Q: The target is a ribosomal protein eL8/eL30/eS12/Gadd45 domain-containing protein from a Clostridiales bacterium, or possibly one domain of it: MLNEDKPYHLISLAYKGGNLVTGTELCRSAISKGKAKLVLLSGDCSDNTRKLFTDKCLHKGIPIRIFGTKSRLGRAVGKVDRAVAAVLDEGFSREILKLIDT

The starting design is an 80-residue minibinder: MELSKLSEEEKRKIFKYLYELLKKKFSKRLVENILFIIDHFSKDFSIEKLEEAVKYFEKNFKPQSAKKALKQLKKLISLQ

Computed backbone of the complex, before any changes:
């Protein structure tokens, strides 16, 4: 497994286990309700999406990272193109961050 | 200095310089995420926003990475 693929593997596992949501509305809701522990933005998301989630995460002190592409994030969760994902579990959040921040 | 007063070309040069400096110590992905956050705070740069940026970096990045990035940003701000 390539090192670039390891974060996507954890994203897939988190999604299958109900510990990650995708899509603008579910992620906004998770942030507002205090359930989001990490937000991932694709590198090719729209400027509007990037600003919206960056503003919300920075305001609430939630970790946010640019990672991957819409296509690859979509594949990790069995969907077509996904611009944003919210990790809902501290454990998954910590492990994904360790891989992204290396 | 006020990053909001700089032209887009000047901002690009500053961010390119910061990128090359940080890349010597950090991964490409980490550097890009550090600069993404700095860019967000540069649009309405004030002492309050700088304090918010410092708190965010200290909470959300490894302390050593955040400290080095903020040191370089502080030097650039004080030179302007």
């Amino acid at each position: 497994m390539l090192n670039e693929d390891k974060p996507y593997h954890l994203i897939s596992l988190a999604y299958k286990g109900g510990n990650l949501v995708t899509g603008t509305e579910l992620c906004r809701s998770a942030i507002s309700k205090g359930k989001a522990k990490l937000v991932l933005l694709s590198g090719d998301c729209s400027d509007n999406t990037r600003k919206l989630f960056t503003d919300k995460c920075l305001h609430k002190g939630i970790p946010i990272r640019i990672f991957g592409t819409k296509s690859r994030l979509g594949r990790a969760v069995g969907k077509v193109d996904r611009a944003v994902a919210a990790v809902l579990d501290e454990g998954f959040s910590r492990e994904i961050l360790k891989l992204i921040d290396t | 200095m006020e990053l909001s007063k700089l032209s887009e070309e000047e901002k690009r040069k500053i961010f390119k310089y910061l990128y090359e400096l940080l890349k010597k110590k950090f991964s490409k992905r980490l550097v890009e995420n550090i600069l993404f956050i700095i860019d967000h705070f540069s649009k309405d740069f004030s002492i309050e926003k700088l304090e918010e940026a410092v708190k965010y970096f200290e909470k959300n990045f490894k302390p050593q990475s955040a400290k080095k990035a903020l040191k370089q940003l502080k030097k650039l701000i004080s030179l302007q």

How does it sit on the target?

A: It has no reliable placement, so its contacts cannot be assigned. All structures and changes in binding here come from computation, and none is measured. Each variant is compared with the incumbent, the best design up to that point.

Q: What does L30Q+F36I do in the binder's second helix?

A: Predicted binding is reduced. Leucine becomes polar glutamine, and an aromatic ring gives way to smaller isoleucine. Both edits shed hydrophobic surface, but neither design has a dependable pose, and the effects cannot be separated here.

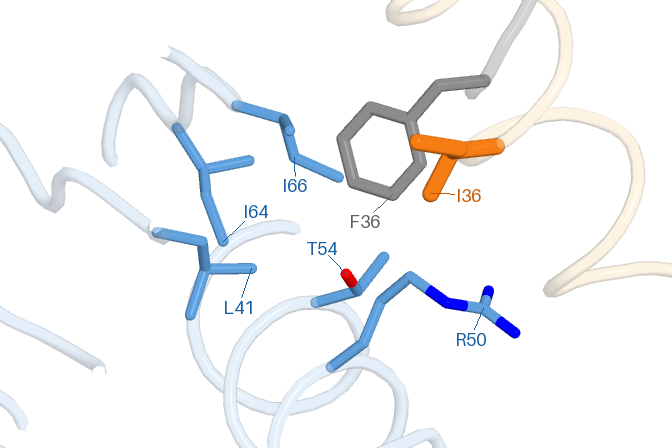
The F36I edit near the target's Arg50, Thr54 and Ile66, with the old side chain gray, the new one orange and target residues blue. The close-ups each come from a single predicted structure, whose polar contacts are dashed; the text goes by what most predictions agree on, which may be fewer bonds.

Q: How about L30M+N33R, in the same helix?

A: This pair ranks lower than the incumbent. Methionine is more flexible than leucine, and arginine replaces a short neutral amide with a long, positively charged chain. The placement stays uncertain, so no contact explains the result, and either edit could be responsible.

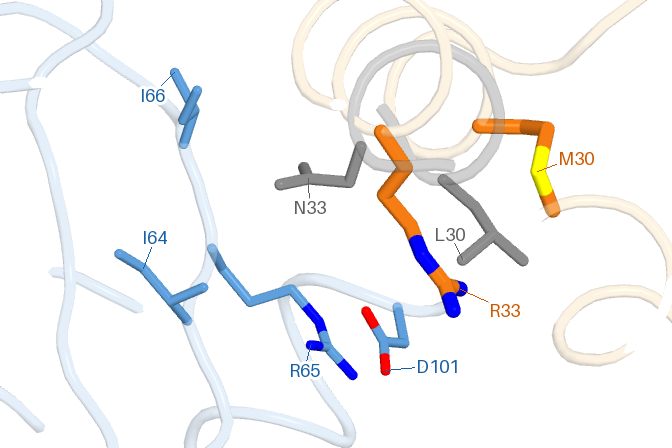
L30M+N33R with the target's Ile64, Arg65, Ile66 and Asp101.

Q: And I37K?

A: It is predicted to bind more weakly. A hydrophobic side chain on the second helix becomes a charged one, which would be costly to bury. Without a settled pose, that is only a possibility.

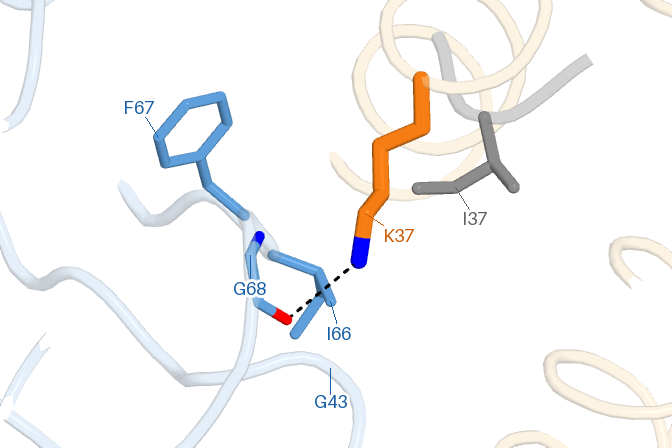
I37K near the target's Ile66, Phe67 and Gly68, with the old binder overlaid on the new pose.

Q: What happens with N33Y?

A: The result is a predicted loss. Tyrosine can still form hydrogen bonds, but it carries its polar group at the end of a bulky ring. No trustworthy pose shows whether that bulk is the trouble.

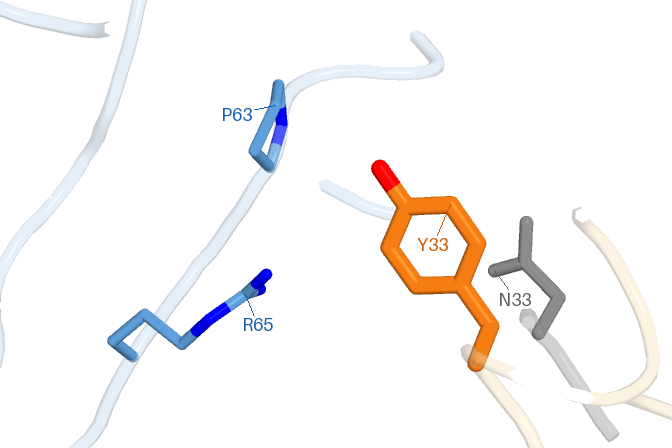
N33Y beside the target's Pro63 and Arg65, with the earlier binder superimposed on the new pose.

Q: What about N33G at the same position?

A: That also ranks lower. Glycine removes the side chain and tends to loosen a helix. Either could matter, and the binder's position remains unresolved.

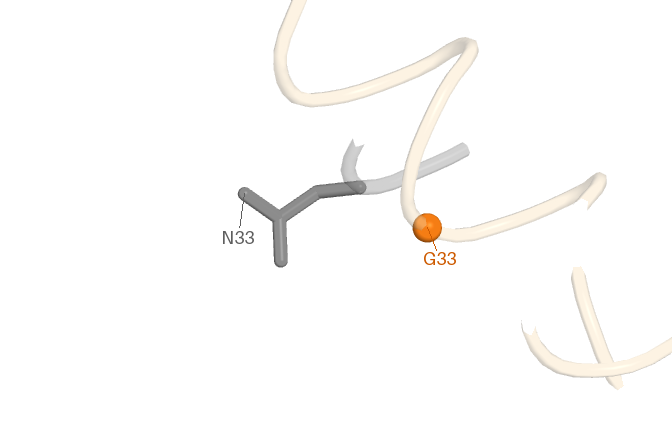
The N33G site, with no target residue near enough to draw.

Q: How does F36I fare alone?

A: Predicted binding is reduced. This edit is therefore unfavorable by itself and could account for the earlier loss with L30Q, whose own effect stays unknown. Isoleucine lacks the ring's broad face and is less comfortable in a helix, though there are no reliable contacts to check.

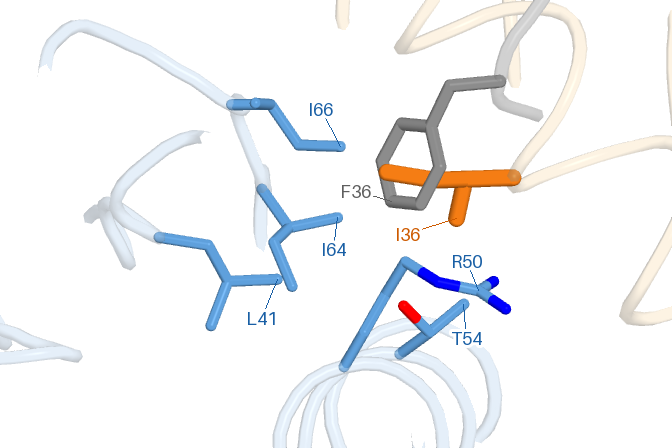
F36I with the target's Leu41, Arg50, Thr54, Ile64 and Ile66.

Q: What comes of N33P?

A: The variant is predicted to bind more weakly. Proline removes the side-chain amide and cannot donate the backbone hydrogen bond a helix needs. A distorted second helix is plausible, but the placement is still too uncertain to say.

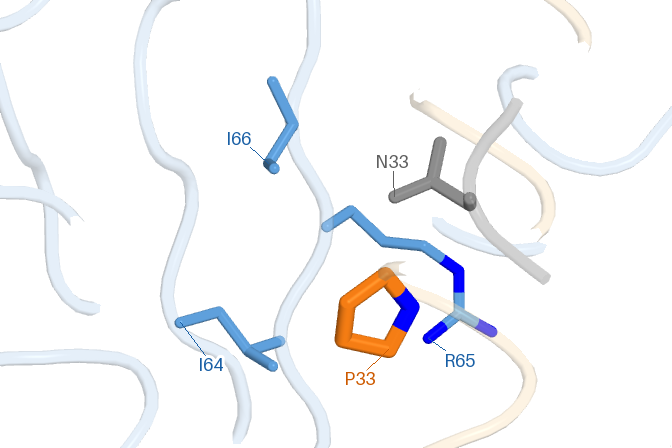
N33P next to the target's Ile64, Arg65 and Ile66.

Q: And F61R, in a loop of the binder?

A: It ranks lower, so the starting design remains the incumbent. A flat hydrophobic ring becomes a flexible, positively charged chain. Neither version docks convincingly, which leaves the cause open.

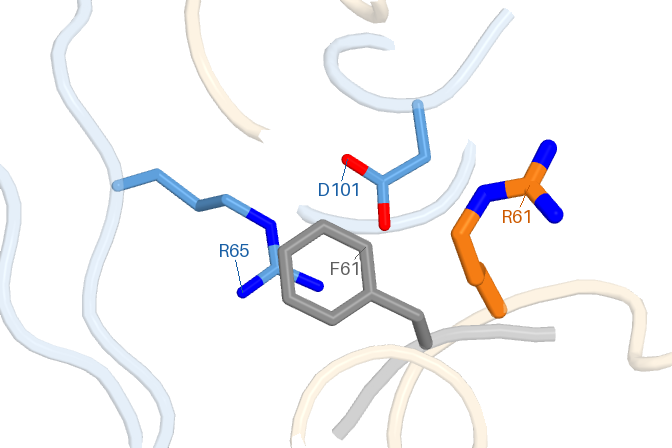
F61R with the target's Arg65 and Asp101.

Q: What does K5P do, in the loop near the binder's N-terminus?

A: It gives a large predicted gain and becomes the incumbent. The binder now takes a defined pose, with its second and third helices against the target. Yet the binder's Pro5 makes no lasting contact there, so contacts do not explain the gain. Proline restricts the backbone and may help indirectly by steadying the binder's shape.

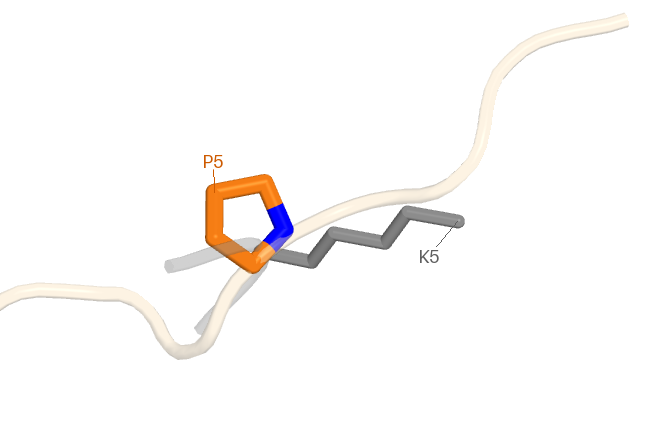
The K5P site, with no target residue within drawing range.

Q: With Pro5 in place, how does N33Q do?

A: Predicted binding is sharply reduced. In the incumbent, the binder's Asn33 rests against the target's Arg65 and hydrogen-bonds to the backbone of Ile66, both on a strand. Glutamine offers the same amide one carbon farther out, and the pose becomes uncertain. Since tyrosine, glycine and proline also lose, as does the pair containing arginine, the position seems to need both asparagine's chemistry and its short reach.

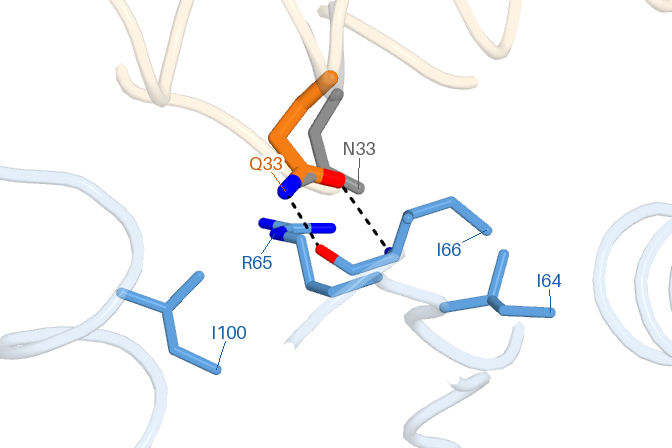
N33Q among the target's Ile64, Arg65, Ile66 and Ile100.

Q: And L30D?

A: This variant ranks far lower. The binder's Leu30 lies against the target's Asp101, and with aspartate there the defined pose disappears. The edit removes a nonpolar surface and would put a negative charge beside another, both plausible costs. The earlier glutamine and methionine variants carried other edits, so they cannot tell these causes apart.

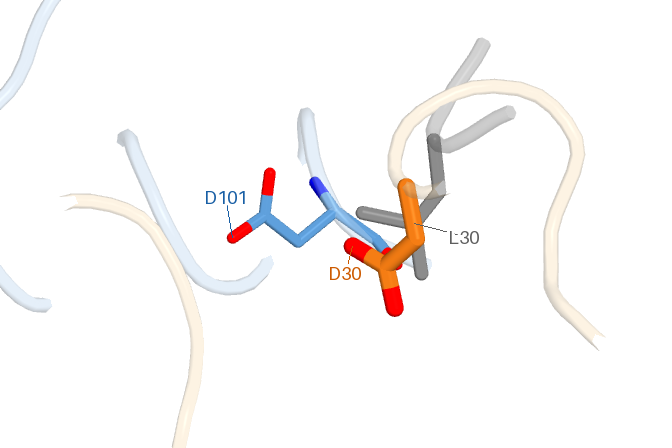
L30D and the target's Asp101, with the variant overlaid on the earlier design's pose.

Q: What about K59F, on the third helix?

A: It brings a large predicted loss. The binder's Lys59 packs against the target's Gly61 and hydrogen-bonds to its backbone, while the phenylalanine variant has no dependable placement. An exposed loop backbone suits a flexible hydrogen-bond donor, and a rigid nonpolar ring probably cannot fill that role.

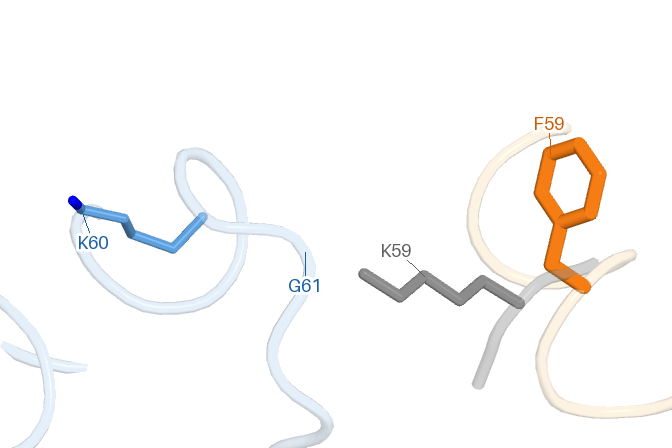
K59F beside the target's Lys60 and Gly61.

Q: How does H40Q+K49R fare?

A: Predicted binding is improved, and both edits enter the incumbent. On the binder's second helix, His40 touches Thr54, Asp55 and Leu58 of a target helix, whereas Gln40 keeps only Thr54 and Leu58. The binder's Ile37 also loses touch with that leucine. Position 49, on the third helix, has no steady target contact as lysine or arginine. Flexible glutamine may fit more easily than a ring, but the thinner contacts do not explain the gain, and neither edit can be credited alone.

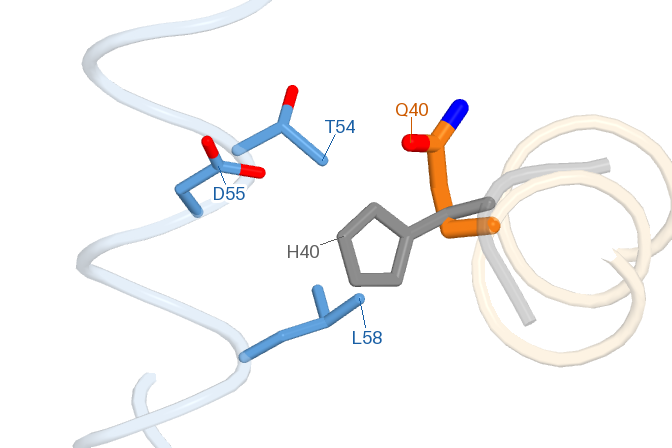
H40Q with the target's Thr54, Asp55 and Leu58.

Q: What happens with S27N, in the loop before the second helix?

A: Predicted binding is essentially unchanged, and the incumbent keeps serine. Both side chains hydrogen-bond to the backbone of the target's Asp101 and Thr102, at its C-terminal end. Either small polar group apparently does the job.

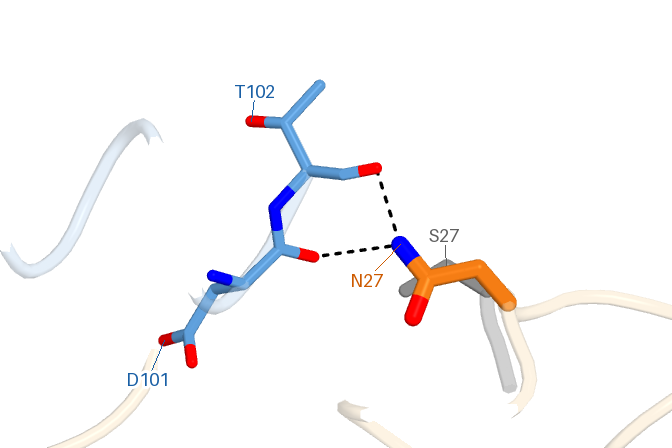
S27N near the target's Asp101 and Thr102.

Q: And I77L, in the fourth helix?

A: The variant is predicted to bind more tightly and becomes the incumbent. Neither residue makes steady contact with the target, so the interface offers no direct explanation. Leucine generally favors helices more than isoleucine does, and it may support the binder's own fold.

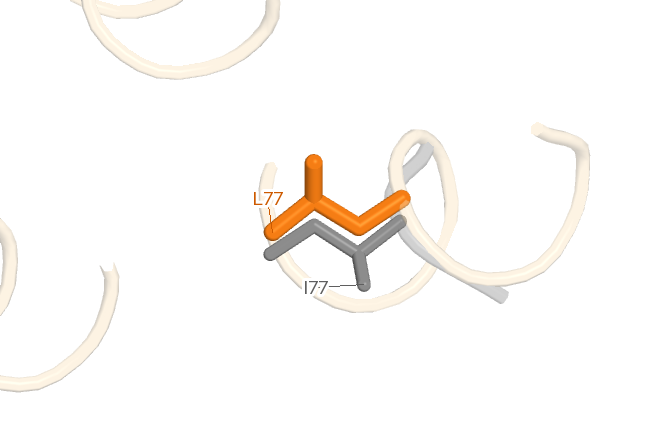
The I77L site, with no target residue close enough to show.

Q: What does F41I do, in the second helix?

A: It ranks far lower. The binder's Phe41 packs against the target's Leu58, which isoleucine only grazes. Elsewhere on the binder, Gln40 loses Leu58, Tyr56 loses its hydrogen bond to the target's Ile62 backbone, and Ser27 bonds to the target's Asp101 in place of Thr102. The binder's Asp44 gains a salt bridge to the target's Lys51, but the binder's Arg49 comes close to that same positive charge. The ring's reach probably helps hold the wider interface in position.

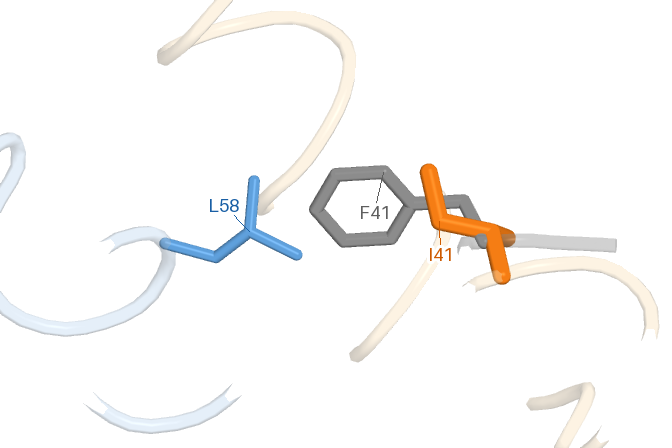
F41I and the target's Leu58, with the old binder overlaid on the new pose.

Q: Which design is best overall?

A: The one carrying K5P+H40Q+K49R+I77L. It ranks far higher than the start and has a confidently predicted interface.

Its sequence is: MELSPLSEEEKRKIFKYLYELLKKKFSKRLVENILFIIDQFSKDFSIERLEEAVKYFEKNFKPQSAKKALKQLKKLLSLQ

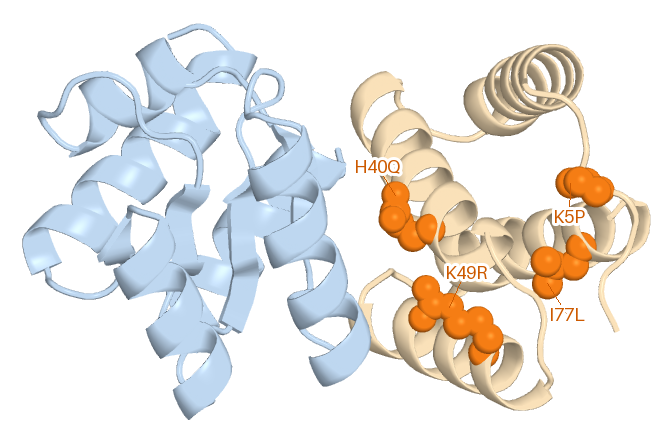
The final complex, with the target pale blue, the binder pale orange and side chains that differ from the start as orange spheres.

Q: What does this target want from a binder?

A: The predictions favor nonpolar cover for its helix and well-placed hydrogen bonds to its exposed backbone. For the cover, they favor aromatic rings at binder positions 36 and 41. Phe36 lies on the target's Arg50, Thr54 and Ile66, and Phe41 on Leu58, with the binder's Gln40 alongside.

For the backbone bonds, they favor asparagine at binder position 33, facing the target's Ile66, and lysine at 59, facing Gly61. Serine or asparagine at 27 serves the target's C-terminus. The binder's Leu30 and Phe61 add packing against the target's Asp101 and Arg65, respectively.

The binder's Arg29 bonds to the backbone of the target's Leu99 and Ile100, Tyr56 to that of Ile62 and Ile64, and Asn60 to that of Gly61. No variant edits these residues, so their importance is inferred from the pose alone.

Away from the interface, the predictions favor proline at binder position 5 and leucine at 77. They disfavor replacing Asn33, an acid at 30, a nonpolar ring at 59 and isoleucine at 41. Isoleucine at 36 and positive charges at 37 or 61 also look unfavorable, though that evidence comes from designs without a settled pose.